# Fifteen nanobody variants against an RsiG-like domain

A tyrosine sits just past the end of a helix, offering a broad ring to any greasy side chain that can reach it. It belongs to our target, an RsiG-like domain-containing protein from Actinomycetota, at a site that mixes hydrophobic and charged residues. The binder is a nanobody.

Target sequence: MVEIADPSSMSMVELRNTRAELQQQEDVISFVRRMAQGRCDLARGEQRRRSDGTPASGISVSDIKSAFGQEHGGGSSRPPRETNISADHELVVELEKLCERVGFGELRTLDDSALDAAVIEIEKFEAARSLERKSLFAKIDALTAELVRRYKDGGANIDSLLTD

Starting nanobody: QVQLQESGGGLVQPGGSLRLSCAASGFTIDDYDMYWVRQAPEKGLEWVSVIADYSGKTYYADSVKGRFTVSRDNAKNTLYLQMNSLKPEDAAQYYCAKPKPGGFIDDLDVRGQGTQVTVSS

Predicted structure:
């Protein structure tokens, strides 16, 4: 049996299909990663509220802005291509179980130690998804580079756009 | 209805610059690898550049690398080709193109009517 081949040994059909499949996997990973990032931002916002001495009140505008994004830095800002990711998806379920286990639904009732632990656990989950996402990008880039190489070598028939 | 409309072509002198635009409707451009292709008189269609759908990574034909830059503006659903240091051999009808879902350049689905670039001294 041929081992999982590098892109140069794949057919054009295999290249396109594998790339499309990996792109779809990357969409799921990016969605779940953003969920985890948002939840982590809310938990960090509660940590800041406590260290600032702010009375137990609603989530600040700063916390909301943090949860929705600018603090995550310059990774891809592209939204997922299509939001068809089910609440039943394995990674969504895993994140929900993690959040339940650490008491995320009741952040304001956690003592400081439990809150710190919740932040750490959600950060670990997000880091794992970020590593997976990076691996998927590398694979997709390799497949794309091979597709480009084949078209540069004159293997593409693009004249069909003109004749039909 | 899926449509692409190119614009921004014209007459320039060698060494000049042009910026082509490709307005898309009926689909979201960053869901697809988006292509620029060109055709000179009495020649076949030549691939110019692609911008990858998920990463925004760009690739260029060797004849234009370093001189042309493809980009997109997702808010305007528009693809761009910045062409610098234009040469007479760049004169052609330029088209933007979209592949079928999951496809690549040999599986192109839709193109616009094109925009003419003329380079003369």

Every structure and binding outcome here is a prediction, with no experiment behind it. Residues are numbered sequentially along each chain, not by an antibody scheme. Each design is built from and compared with the working design, meaning the best so far.

## Design 1: F104->L and D106->G

In the predictions, F104->L with D106->G appears to compromise binding. Both positions lie in CDR3, the third binding loop. F104 rests on target L147 and V148, while D106 forms a salt bridge with target R16. The edits remove a ring and a charge together, and the variant has no reliable pose, so neither can be singled out.

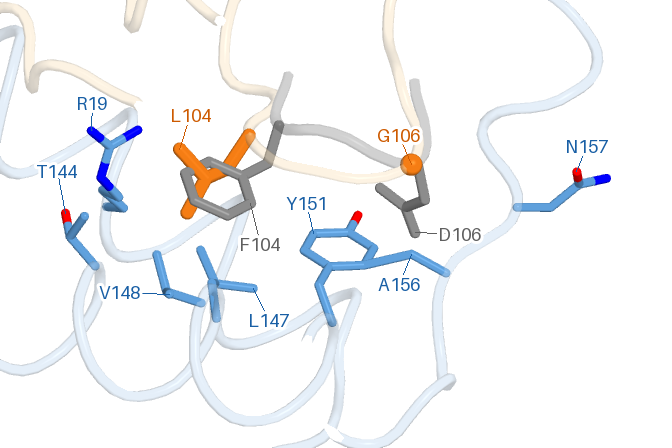
F104->L and D106->G, with old side chains gray, new ones orange, and target residues including L147, V148 and Y151 blue. Each close-up shows one of several predicted models, with close polar atoms joined by dashes; the discussion ignores those that don't recur across predictions.

## Design 2: D30->N and I105->P

Against the working design, the D30->N and I105->P variant has a looser predicted hold. D30 in CDR1 only grazes target R78 and P79, whereas I105 in CDR3 leans on target Y151. Proline could spoil that contact by constraining the loop, but the new placement is uncertain and the lost charge may matter too.

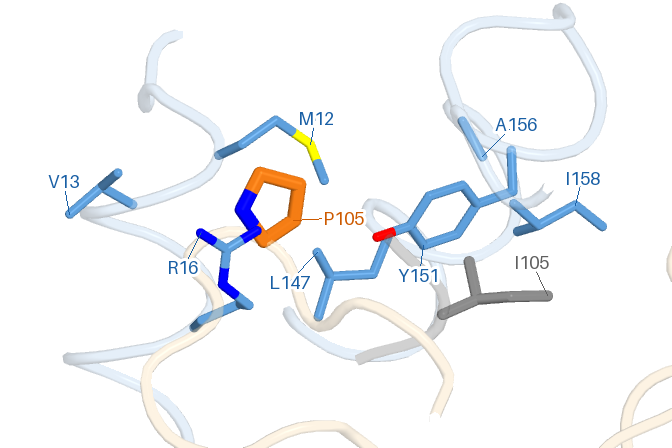
I105->P, overlaid on the earlier pose, near target L147, Y151 and I158.

## Design 3: D106->L

Predicted binding after D106->L is worse than that of the working design. The aspartate pairs with target R16 and lies against target Y151 and A156. Leucine could offer packing, but no negative charge. With no dependable pose to inspect, the lost salt bridge is the likely explanation, and it also fits design 1.

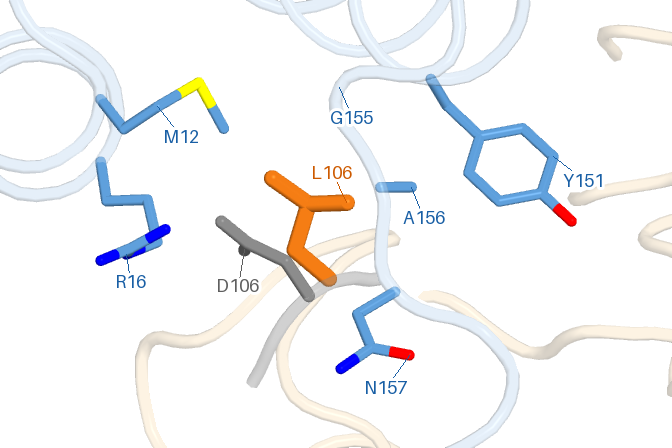
D106->L beside target R16, Y151 and A156.

## Design 4: Y59->V

As modelled, Y59->V appears to weaken binding. This CDR2 tyrosine spreads across T144, A145 and V148 on a target helix. The much shorter valine may cover too little of that surface in this setting, though the variant cannot be placed with confidence.

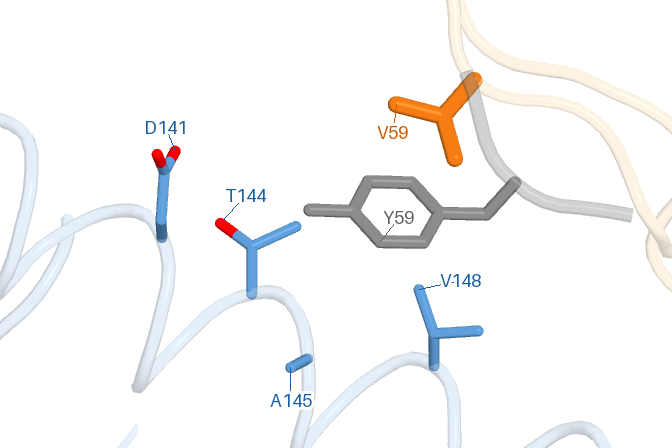
Y59->V facing target T144, A145 and V148.

## Design 5: Y54->D and G103->W

With Y54->D and G103->W, the computed grip is looser than the working design's. Y54 in CDR2 nestles against target R78, F137 and I140 and hydrogen bonds to the F137 backbone. G103 in CDR3 just brushes target R19. Losing a ring or crowding the loop could each be responsible, and no clear pose emerges to separate them.

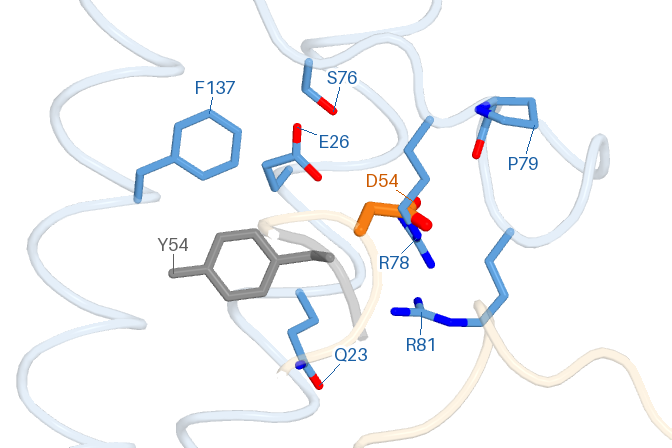
Y54->D, overlaid on the earlier pose, among target E26, R78 and F137.

## Design 6: L108->V

Expected binding after L108->V is on par with the working design. Either side chain at this CDR3 position reaches target L161, which suggests that a smaller hydrophobic residue is enough. Binder V37 also picks up target L161, and binder Y54 meets target D141, with no net benefit. The starting nanobody remains the working design.

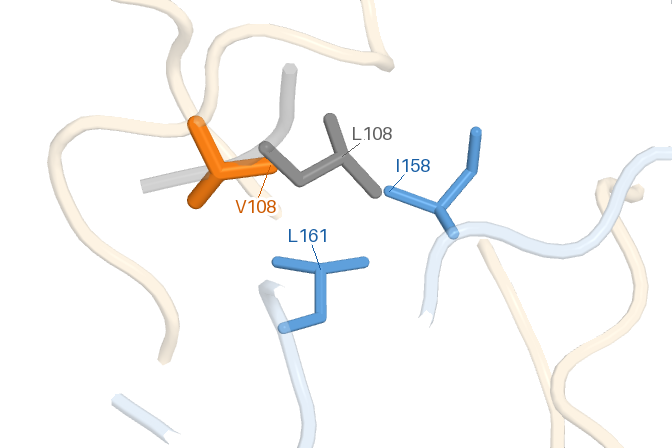
L108->V next to target I158 and L161.

## Design 7: D53->Q and S55->T

By the computation, D53->Q with S55->T appears to boost binding. In CDR2, D53 has a hydrogen bond to target Q23 and a salt bridge to target R81, while Q53 has just a hydrogen bond to R81. S55 hardly reaches target D141, but T55 both presses against it and hydrogen bonds to it, and binder Y59 adds another such bond.

Threonine's extra methyl may help seat its hydroxyl by the carboxylate, although neither edit is tested alone. Both enter the working design.

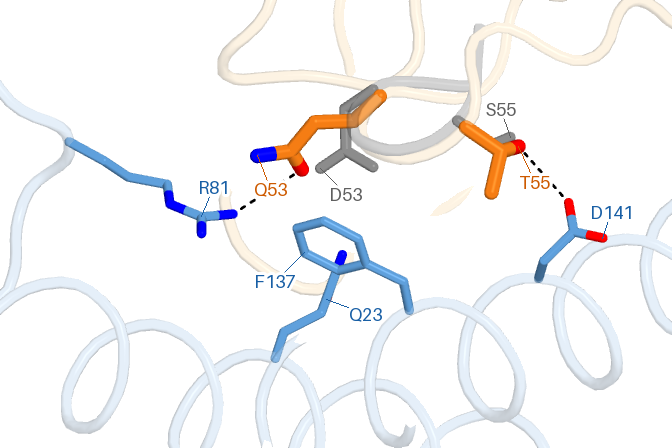
D53->Q and S55->T near target Q23, R81 and D141, with the old binder overlaid on the new pose.

## Design 8: Y59->V and I105->F

Compared with the working design, the Y59->V and I105->F variant has a firmer predicted hold. V59 keeps contact with target A145 and V148 but gives up the bond to target D141. F105 retains target Y151 and I158 and extends to A156. Elsewhere, binder V50 and A52 gain packing, while binder Q53 loses its bond to target R81 and binder K57 its salt bridge to target D141.

Y59->V alone fares worse in design 4, so the new ring or the revised CDR2 may compensate. Both edits carry forward.

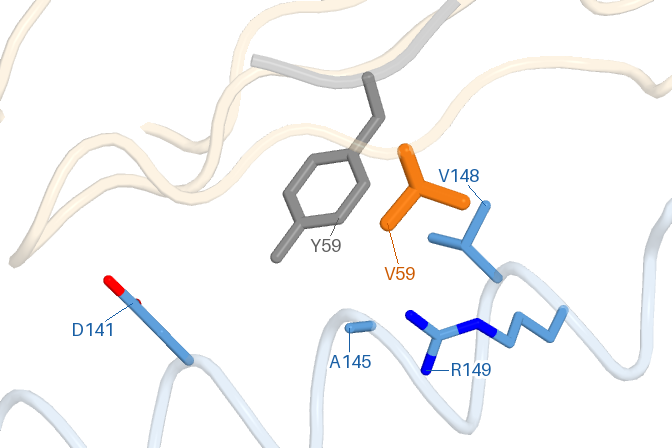
Y59->V alongside target D141, A145 and V148.

## Design 9: G56->R

Modelled binding after G56->R is far worse than that of the working design. This CDR2 glycine sits at the fringe of target D141, where a positive charge might seem welcome. Yet no trustworthy pose results. Perhaps the loop needs glycine's backbone freedom, or has no room for arginine.

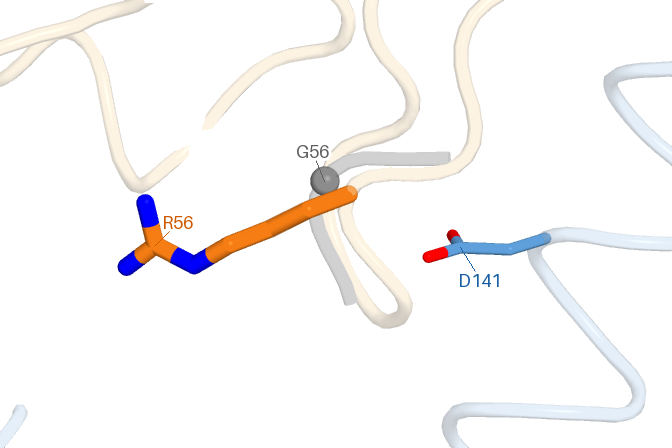
G56->R, overlaid on the earlier pose, near target D141.

## Design 10: Q53->D and Y54->F

In the predictions, Q53->D with Y54->F appears to compromise binding severely. Q53 only skims the target, while Y54 lies against target E26, F137, I140 and D141. Phenylalanine keeps the ring but drops the hydroxyl, and aspartate brings a like charge near D141. The starting nanobody tolerates D53, however, and without a reliable pose the cause stays open.

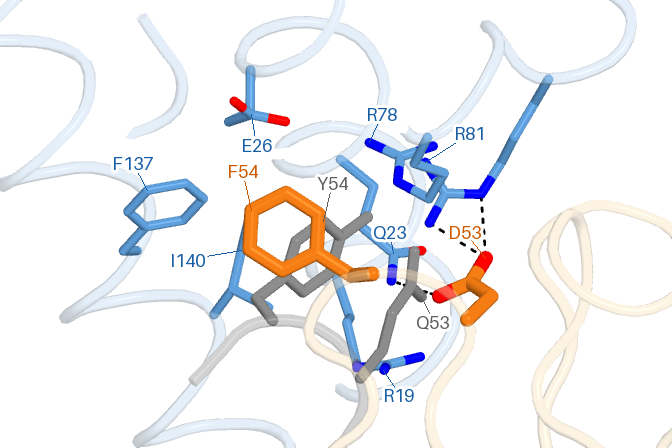
Q53->D and Y54->F among target Q23, E26, R81 and F137.

## Design 11: A52->S and Q53->S

Set against the working design, the A52->S and Q53->S variant has a far looser computed hold. In CDR2, A52 touches target D141, and Q53 makes only glancing contact with target Q23, R78 and D141. The variant's placement is unresolved, and these modest contacts do not explain so large a drop.

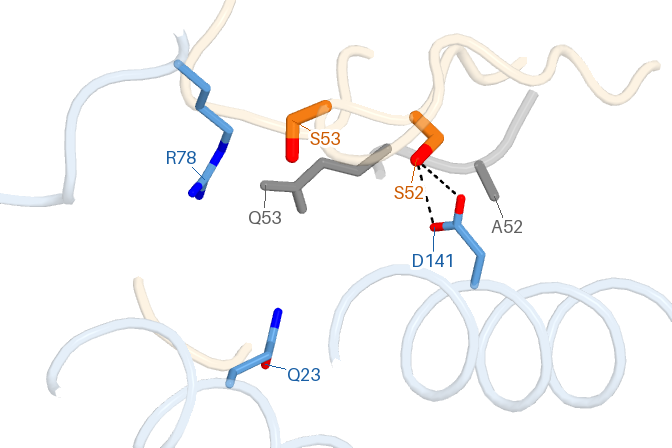
A52->S and Q53->S near target Q23, R78 and D141.

## Design 12: T28->P and Y54->G

Predicted binding after T28->P and Y54->G falls far below that of the working design, which stays unchanged. T28 in CDR1 has no lasting target contact, whereas glycine at 54 removes the ring that covers target F137 and I140. That loss is the natural suspect, but no firm pose is found, and proline could also distort CDR1.

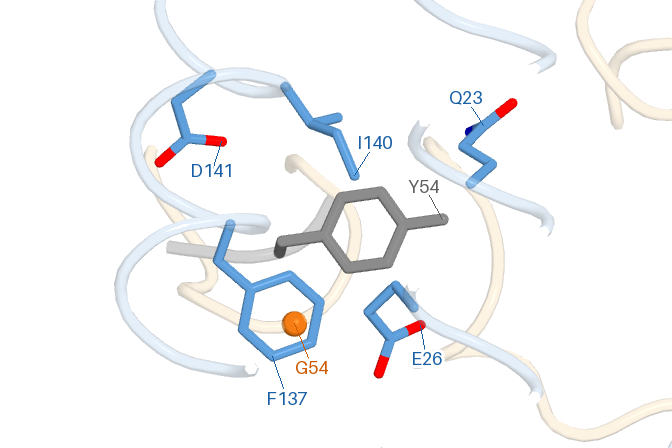
Y54->G beside target E26, F137, I140 and D141.

## Design 13: F104->I

As modelled, F104->I appears to strengthen binding. The phenylalanine contacts target L147, V148 and Y151, while isoleucine keeps L147 and reaches target R16 and R19. Its binder neighbour F105 trades target A156 and I158 for L147 and V148. A smaller, branched side chain seems to let CDR3 settle better against the helices. The edit joins the working design.

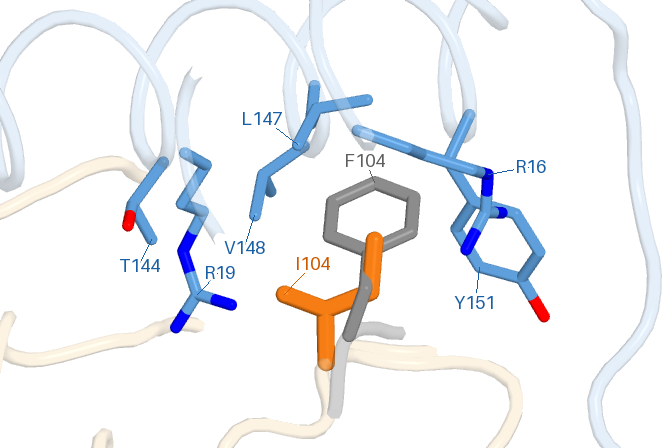
F104->I among target R16, R19, L147 and V148.

## Design 14: A52->S and F105->I

With A52->S and F105->I, the expected hold is firmer than the working design's. S52 turns a packing contact with target D141 into a hydrogen bond. Position 105, isoleucine again, keeps target Y151 and exchanges L147 and V148 for L161. The whole pose shifts: binder Q39 engages target A156 and N157, and binder Y54 gains a hydrogen bond to target Q23 while losing its backbone bond to D141.

A52->S also appears in the much poorer design 11, and F105->I reverses part of design 8, so context seems to matter. The pair shares the credit and carries forward.

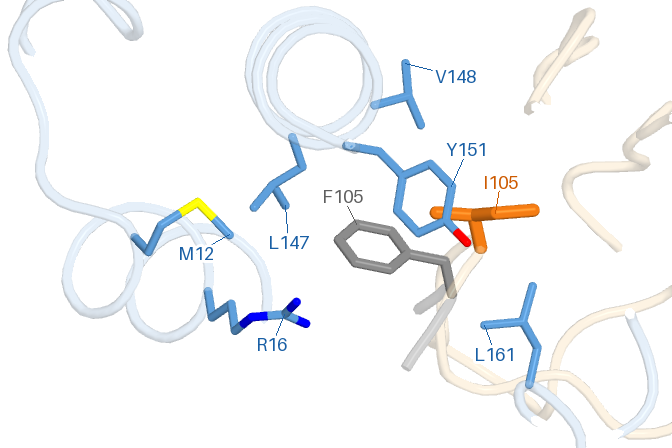
F105->I near target L147, V148, Y151 and L161.

## Design 15: I104->V

Computed binding after I104->V is on par with the working design. In the shifted pose I104 rests on target L147, and valine keeps that contact while adding target R19. Binder I105 swaps target L161 for V148, and binder K100 and L108 lose some contact with the target's tail. The changes appear to balance, and I104 stays.

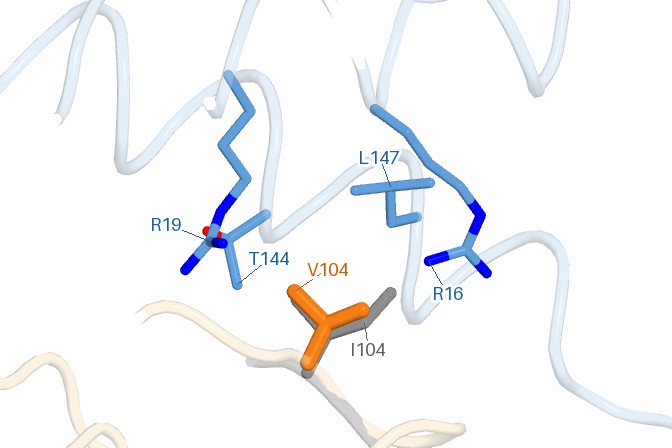
I104->V beside target R19, T144 and L147.

## What this target wants

The best overall is design 14, predicted to bind far better than the start. Its net edits are A52->S, D53->Q, S55->T, Y59->V and F104->I.

Final nanobody: QVQLQESGGGLVQPGGSLRLSCAASGFTIDDYDMYWVRQAPEKGLEWVSVISQYTGKTVYADSVKGRFTVSRDNAKNTLYLQMNSLKPEDAAQYYCAKPKPGGIIDDLDVRGQGTQVTVSS

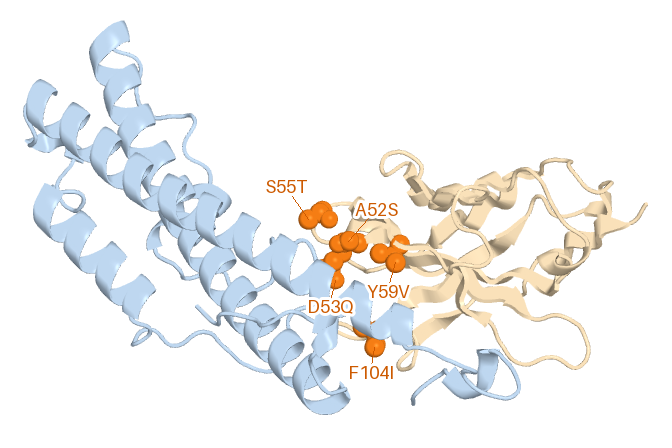
The final complex, with the target pale blue, the binder pale orange, and side chains that differ from the start as orange spheres.

In CDR2, the predictions favor small hydroxyl side chains at 52 and 55 that hydrogen bond to target D141, accompanied by Q53. They keep a tyrosine at 54, covering target F137 and I140, and a glycine at 56. Valine at 59 succeeds only alongside other edits.

In CDR3, they favor branched hydrophobic residues at 104 against target L147, a hydrophobic residue at 105 against target Y151, and leucine or valine at 108 against target L161. Binder D106 and D33 supply negative charges for target R16 and R19. The binder's framework contributes too, with V37 and L45 on target I158, and W47 on target V148 and Y151.

The predictions argue against removing the charge at 106 or placing arginine at 56. Replacing Y54 or putting proline at 105 also looks risky, though that evidence comes only from paired edits.